Scientist: The target is the flagellar protein FlgN from Myxococcia, possibly just one domain of it.

Target sequence: MNERLFQALAIIRAIEEHSLRMREALAASDLAAASAALAERQRLVSSLVDIDTRALGTAPDQRRGPEDEISKKIKELIASGEALISSFLKARDDIREKRRQNAVAREALRSYLCQDGNSINTRVVDG

Starting minibinder: MSERAERELQRLLDEAVEIRRSYVRLIRTLVPLLSRIGPGDDEGRRERERLLRQADRLERILEASERARAA

This is the structural model for those sequences.
């Protein structure tokens, strides 16, 4: 087996492990764990990119066994990346919605506290 | 309270960019390998072309997002 092919497959498996860790962390709303898993995933992606892929495989019509395995793994990695992007965008959208709701609540509270001295008048009427 | 939540949101937004950048790099690194490994049938070629177009689209979105953030 080509050593670079073995390296690429090992790195692909590690990327998939950290992608799963990210999805689990996002599902648990643990953004710190998700961030740590992403950082590892990014480092592994850089390592995979650094492998000279021209040394992987031969002309397409000459070898099929090992190239079929890595082709399958590449397709799986791309699909898992799409799922991961969707999970992260959903988490981002959920946070943006919370931020918008908080801004509306702050503005409503500020209006009550500042408008026409109503808060002072309601406090004075004890009796 | 809202300052901590704002820092976490900004971190998540930055990390969403990094996920998409890594996806673009993976496609651009690995799809040419698929072209060398696989047969030249039309279905495989169309799939590889679709992935490359998706990477180009995501890169344009990332570039637009970076310009808006720098403004």
């Amino acid at each position: 087996m080509n050593e670079r092919l073995f390296q690429a497959l090992a790195i692909i498996r590690a990327i998939e492990e950290h992608s799963l860790r990210m999805r689990e962390a996002l599902a648990a709303s643990d953004l710190a764990a998700a961030s740590a898993a992403l950082a590892e995933r990014q480092r592994l992606v850089s390592s995979l990119v650094d492998i000279d892929t021209r040394a992987l495989g031969t002309a397409p019509d000459q070898r099929r066994g090992p190239e079929d395995e890595i082709s399958k793994k590449i397709k799986e990695l791309i699909a898992s990346g799409e799922a991961l992007i969707s999970s992260f965008l959903k988490a981002r959208d959920d946070i943006r919605e919370k931020r918008r709701q908080n801004a509306v609540a702050r503005e409503a509270l500020r209006s009550y506290l500042c408008q026409d001295g109503n808060s002072i008048n309601t406090r004075v009427v004890d009796g | 309270m809202s300052e901590r939540a704002e820092r976490e949101l900004q971190r998540l937004l930055d990390e969403a960019v990094e996920i998409r950048r890594s996806y673009v790099r993976l496609i651009r690194t690995l799809v040419p390998l698929l072209s060398r490994i696989g047969p030249g049938d039309d279905e495989g070629r169309r799939e590889r072309e679709r992935l490359l177009r998706q990477a180009d689209r995501l890169e344009r979105i990332l570039e637009a997002s970076e310009r808006a953030r720098a403004a």

Colleague: All structures and effects on binding here are computed estimates, not measurements.

Scientist: Is I19→V + L26→E, in the binder's first helix, likely to harm binding?

Colleague: No, it is likely neutral, so the starting design remains the incumbent, our best so far. The shorter V19 keeps target L38, I85 and F88 but loses M22. Binder E26 trades nonpolar contact with target V45 and L77 for a salt bridge to R41, and the pose shifts. Gains and losses may cancel.

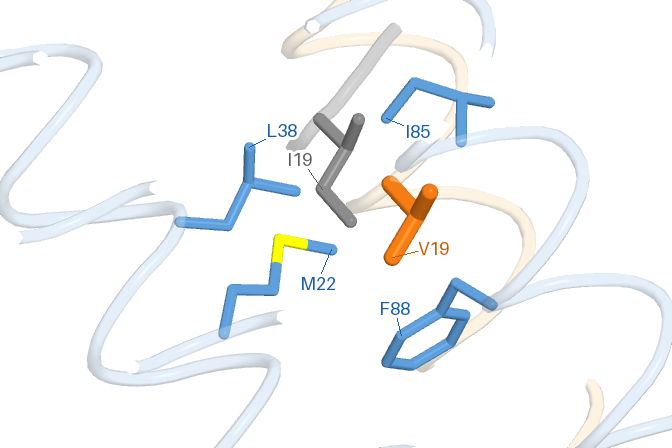
I19→V beside target M22, L38, I85 and F88, with the old side chain gray, the new one orange and the target blue. Each close-up shows one of several predicted models, with close polar atoms joined by dashes; the description keeps to bonds found in a majority of the models.

Scientist: Estimate whether L30→Q + L33→Q, further along that helix, improves, impairs or maintains binding.

Colleague: It likely maintains it, and the incumbent stays. The leucines cover target L48, L56 and I74. In a shifted pose, binder Q30 hydrogen-bonds to target T53 and the backbone of V49 and I51, while Q33 meets target R54. Polar contacts may compensate for the greasy ones lost.

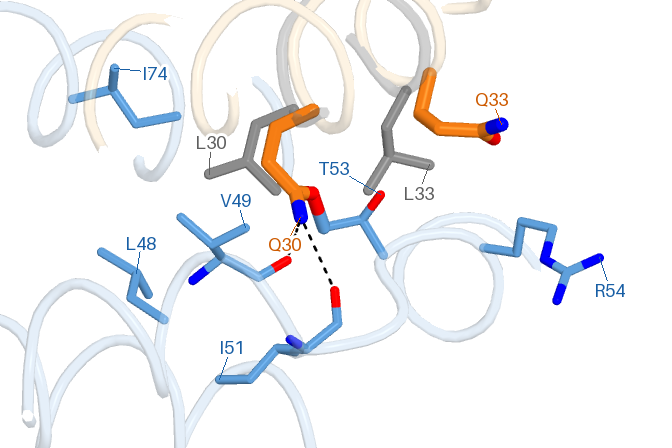
L30→Q + L33→Q near target L48, T53, R54 and I74, with the old binder laid onto the new pose.

Scientist: What would you expect L33→F + L34→E to do to binding strength?

Colleague: Probably weaken it, so both are dropped. Binder L33 touches target L56 and I74, and L34 touches S71 and I74. The variant has no reliable placement, so I can only infer that extra bulk, a charge beside I74, or both fit poorly.

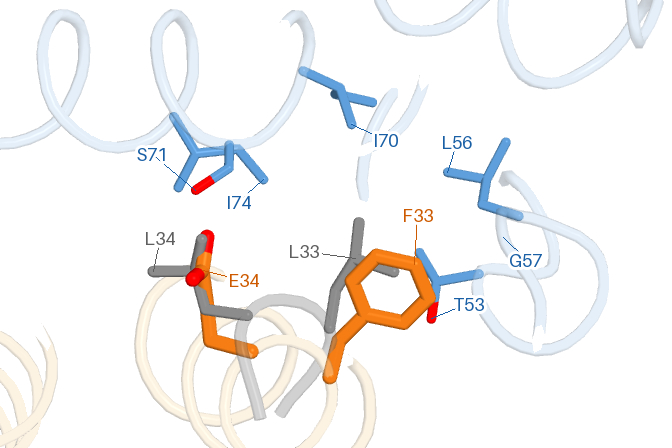
L33→F + L34→E laid onto the earlier pose, near target L56, S71 and I74.

Scientist: Would you expect L30→M + R36→W to destabilise the complex?

Colleague: Yes, it is likely destabilised, and we keep neither. Binder M30 retains target I74 but loses L48. W36 rests against target G57 in a loop, giving up the arginine's contact with R54 and hydrogen bond to the T53 backbone. Either loss could be responsible.

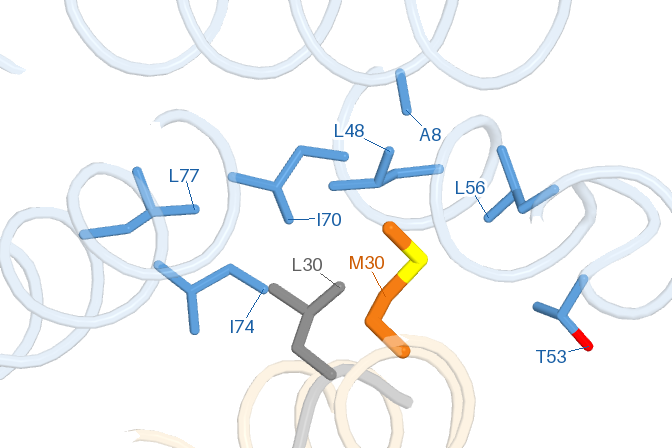
L30→M among target L48, I74 and L77.

Scientist: Which direction does predicted binding move with E15→S + E18→T, earlier in the first helix?

Colleague: Nowhere, so the incumbent holds. Binder S15 loses the hydrogen bond to target S35 and contact with L38, keeping only F88. T18 touches target Q42 without the glutamate's hydrogen bond. Those bonds seem dispensable here, perhaps because water competes for them.

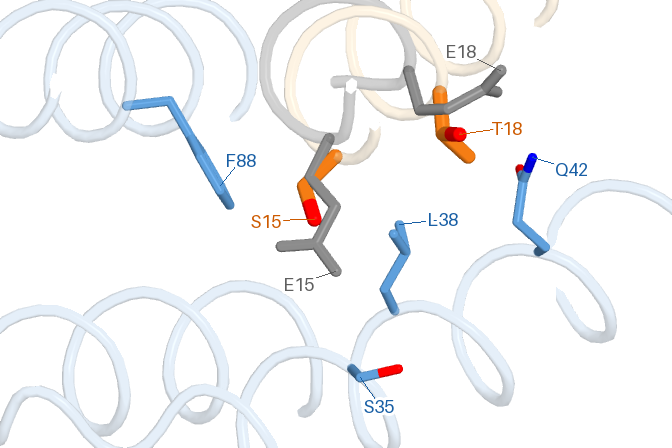
E15→S + E18→T with target S35, L38, Q42 and F88.

Scientist: Is E6→G, near the binder's N-terminus, likely to be harmful?

Colleague: No, it is likely beneficial, and this becomes the incumbent. The salt bridge to target R99 disappears, and glycine hardly reaches that residue. Binder S22 and the E18 backbone gain hydrogen bonds to target Q42, so the helix may settle better. The local contacts alone don't explain the gain.

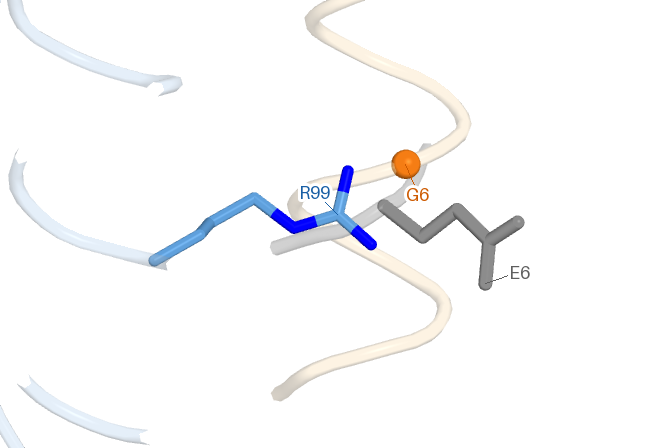
E6→G beside target R99.

Scientist: Does L51→P, in the binder's second helix, improve, impair or maintain binding?

Colleague: It likely maintains it, and is not adopted. Like leucine, proline touches target I78. Proline usually strains a helix, but this supporting position appears to tolerate it.

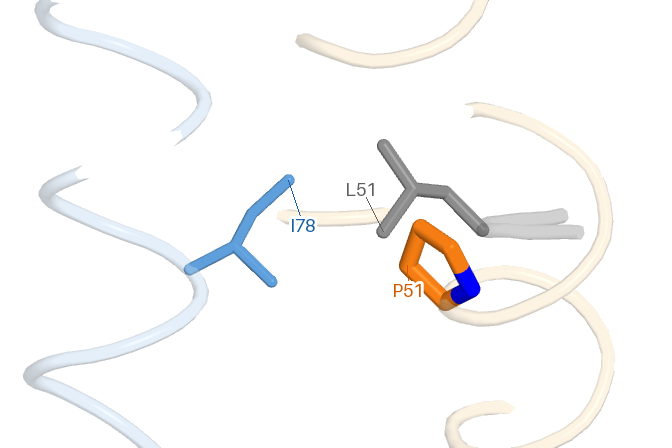
L51→P beside target I78.

Scientist: What would you expect from L33→W alone?

Colleague: Probably weaker binding, so leucine stays. In the incumbent it touches target L56, while tryptophan also reaches T53, I70 and I74. More contact need not mean a better fit. Both designs with an aromatic here fare worse, whereas the one with glutamine holds level, suggesting limited room.

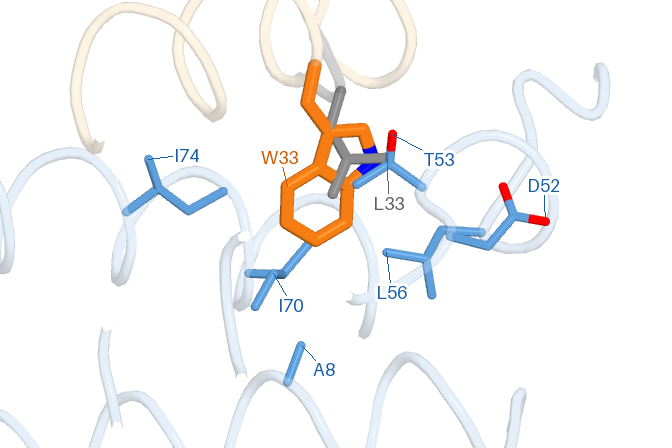
L33→W among target T53, L56, I70 and I74.

Scientist: Would L34→P destabilise the complex?

Colleague: Yes, the prediction is far worse, and we discard it. The leucine lies against target S71 and I74, and the variant yields no trustworthy pose. Proline lacks the backbone hydrogen a helix needs, so it may distort the main binding helix as well as remove a nonpolar contact.

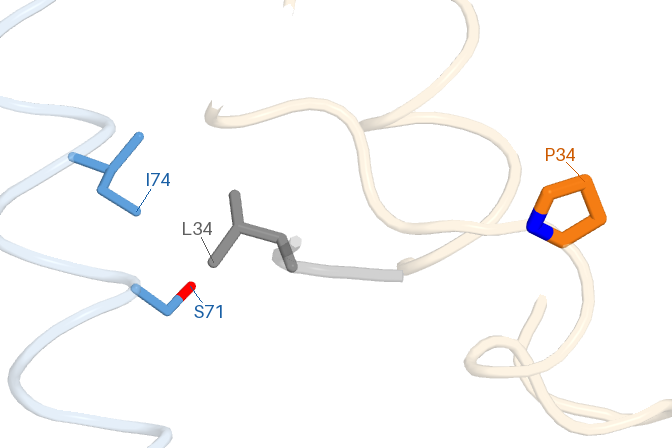
L34→P laid onto the earlier pose, beside target S71 and I74.

Scientist: Which way does predicted binding move with A5→L + Y23→Q, both in the first helix?

Colleague: Upward, giving a new incumbent. Alanine only grazes target R99, whereas binder L5 reaches I95, K98 and R99, whose long side chains offer nonpolar surface. Binder Q23 keeps the tyrosine's contact with target G81 and hydrogen bond to E82, and now hydrogen-bonds to the I78 backbone. Either edit could supply the gain.

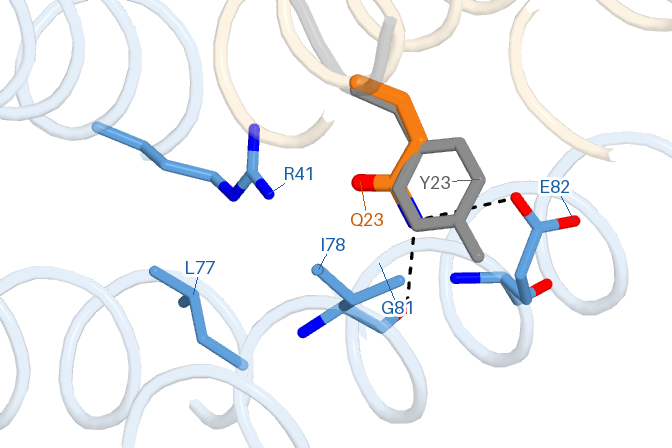
Y23→Q near target I78, G81 and E82.

Scientist: Is E15→I likely to hurt binding?

Colleague: No, it likely helps, and we carry it forward. Isoleucine gives up the hydrogen bond to target S35 but stays against L38 and F88. That greasy patch probably prefers a hydrocarbon to a charge. The earlier serine also removes the charge, but may be too small to fill the space.

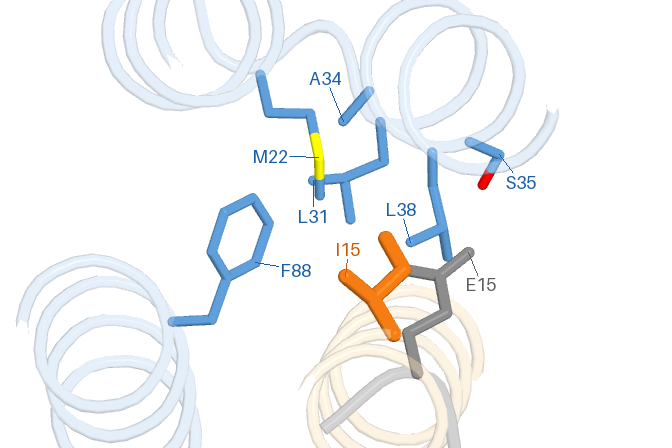
E15→I with target S35, L38 and F88.

Scientist: Estimate the effect of L5→R + I19→V on binding.

Colleague: It is likely maintained, leaving the incumbent in place. Binder R5 keeps target R99 but loses I95. V19 keeps target L84 and I85 but loses M22 and F88. Both designs containing V19 hold level, so a slightly smaller nonpolar residue seems acceptable there.

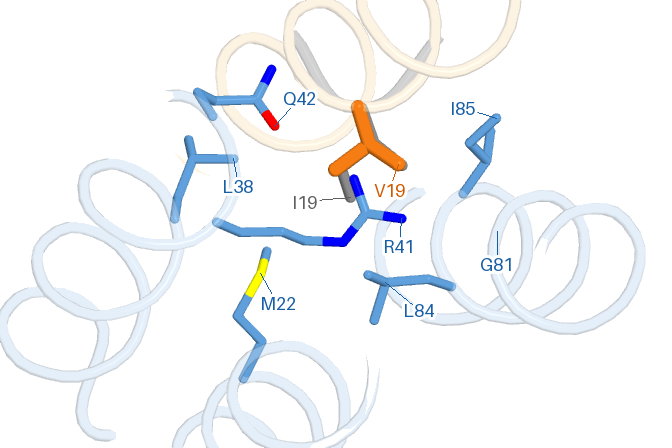
I19→V among target M22, L84 and I85.

Scientist: What would you expect A16→I + E47→Y, one in each helix, to do?

Colleague: Probably strengthen binding, and both join the incumbent. Alanine scarcely meets target L89, while binder I16 fits against F88, L89 and R92. Binder Y47 keeps contact with target K75 but forfeits the salt bridge. Filling the space at 16 is a plausible cause, though neither edit appears alone.

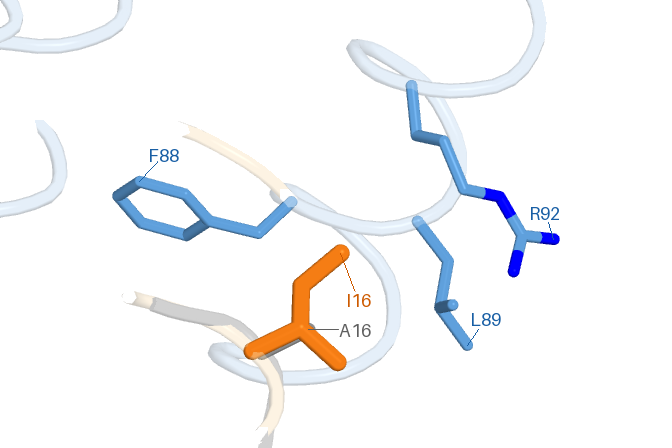
A16→I against target F88, L89 and R92.

Scientist: Would you expect S22→G + T29→S, midway along the first helix, to destabilise the complex?

Colleague: No, stability likely stays the same, as does the incumbent. Binder G22 loses the hydrogen bonds to target R41 and Q42 and only brushes V45. S29 still meets target V49. Again, polar links along this stretch seem expendable.

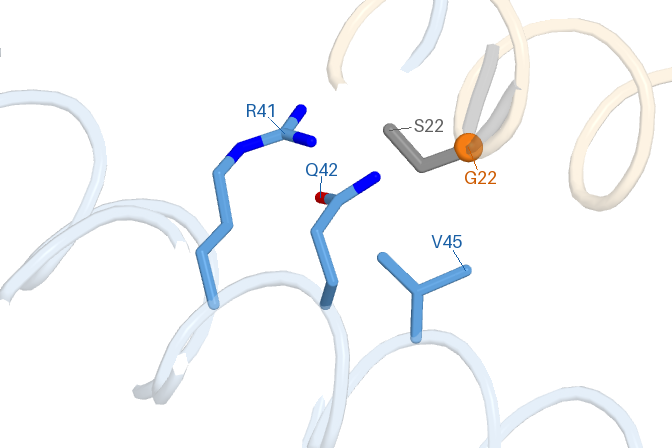
S22→G near target R41, Q42 and V45.

Scientist: Which direction does predicted binding take with Q54→R, in the binder's second helix?

Colleague: It stays flat, so glutamine remains. Its hydrogen bond to target E82 becomes a salt bridge. The charges match, but the cost of stripping water from them may offset the attraction.

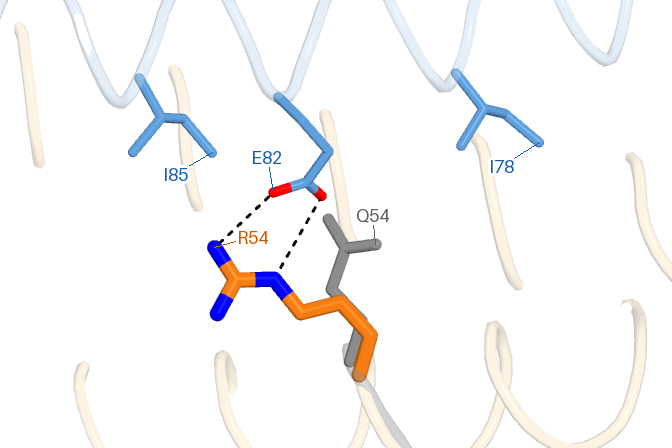
Q54→R with target I78, E82 and I85.

Scientist: Is I16→V + L51→F likely to be harmful?

Colleague: Yes, likely harmful, and neither is kept. Binder V16 holds target F88 and L89 but loses R92. F51 adds target K75 to the leucine's contact with I78. Less filling at 16 or crowding at 51 could explain it, and this pair cannot separate them.

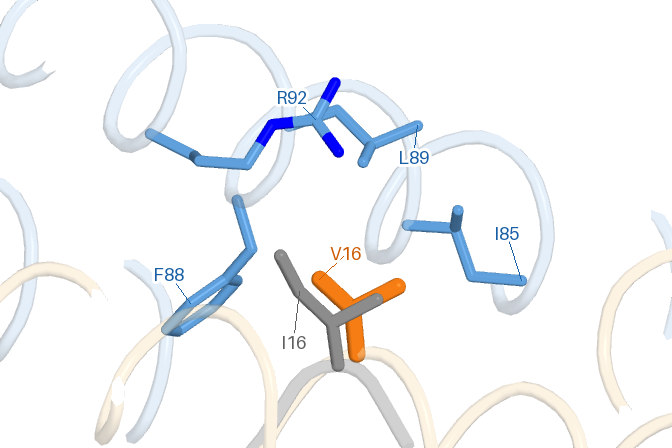
I16→V near target F88, L89 and R92.

Scientist: Does L9→V + Q54→M improve, impair or maintain binding?

Colleague: It likely maintains it, so nothing changes. Binder V9, in the first helix, keeps target R96 and swaps R99 for I95. M54 touches target E82 without a hydrogen bond, while binder Q23 gains one to E82, perhaps compensating.

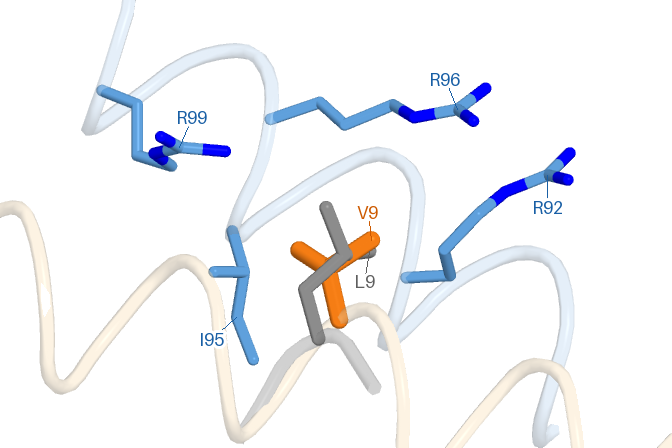
L9→V among target I95, R96 and R99.

Scientist: What would you expect L26→I to do to binding strength?

Colleague: Probably nothing, and leucine stays. Both side chains touch target V45 and L77. They match in size and greasiness, and the different branching seems unimportant here.

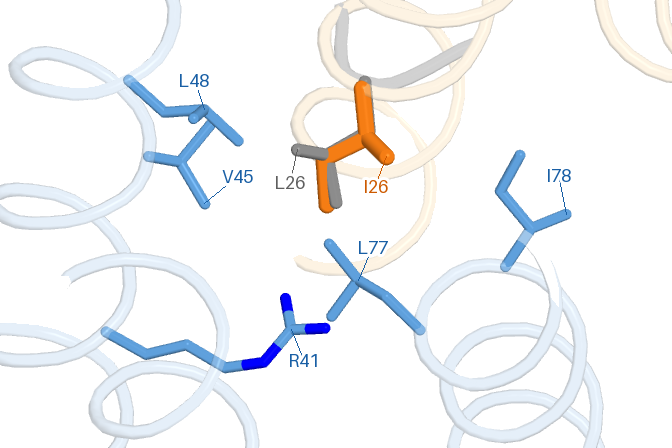
L26→I beside target V45 and L77.

Scientist: Would you expect L26→D + Q54→H to destabilise the complex?

Colleague: Yes, it is likely destabilised, so both are dropped. Binder D26 abandons target V45 and L77 for a salt bridge to R41, while H54 preserves the hydrogen bond to target E82. Elsewhere, binder I15 and E18 lose target L38. I suspect the aspartate, but the earlier design with glutamate there holds level, so charge alone is no explanation, and histidine may contribute.

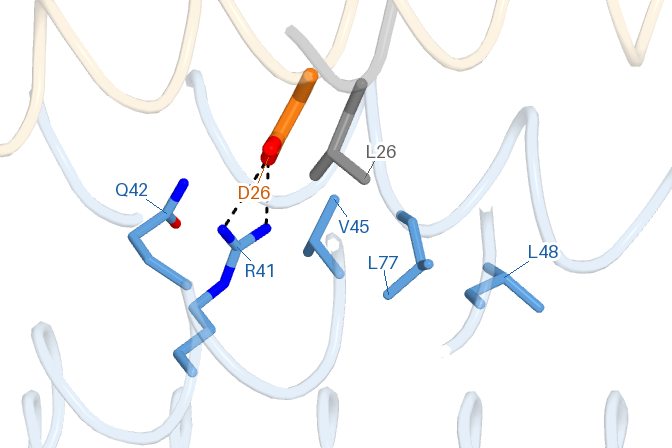
L26→D near target R41, V45 and L77.

Scientist: Which design is best overall?

Colleague: The one carrying A5→L + E6→G + E15→I + A16→I + Y23→Q + E47→Y. Its predicted binding is far better than the starting design's, and its modelled interface is confident.

Final sequence: MSERLGRELQRLLDIIVEIRRSQVRLIRTLVPLLSRIGPGDDEGRRYRERLLRQADRLERILEASERARAA

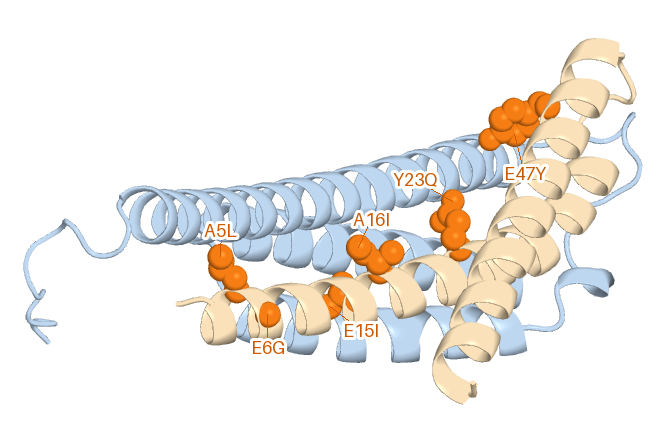
The final complex, with the target pale blue, the binder pale orange and side chains that differ from the start as orange spheres.

Scientist: What does this target want from a binder?

Colleague: The predictions favor a long helix with a stripe of aliphatic side chains. Binder L12, I15, I16 and I19 surround target F88 and reach L31, L38, I85 and L89. The clearest single lesson is to put a sizeable nonpolar residue at 15. Binder L5 and L9 extend the stripe towards target I95 and R99, while L26, L30, L33 and L34 cover target V45, L48, L56, I74 and L77.

Among the other binder positions, glycine is favored over glutamate at 6, and glutamine at 23 suits the target's I78 backbone. The second helix plays a supporting role, with Y47, L51 and Q54 meeting target K75, I78 and E82. Designs that add salt bridges show no predicted gain.

The predictions argue against aromatic bulk at binder position 33 and especially proline at 34. They also disfavor L33→F + L34→E, L30→M + R36→W, I16→V + L51→F and L26→D + Q54→H, though only as pairs.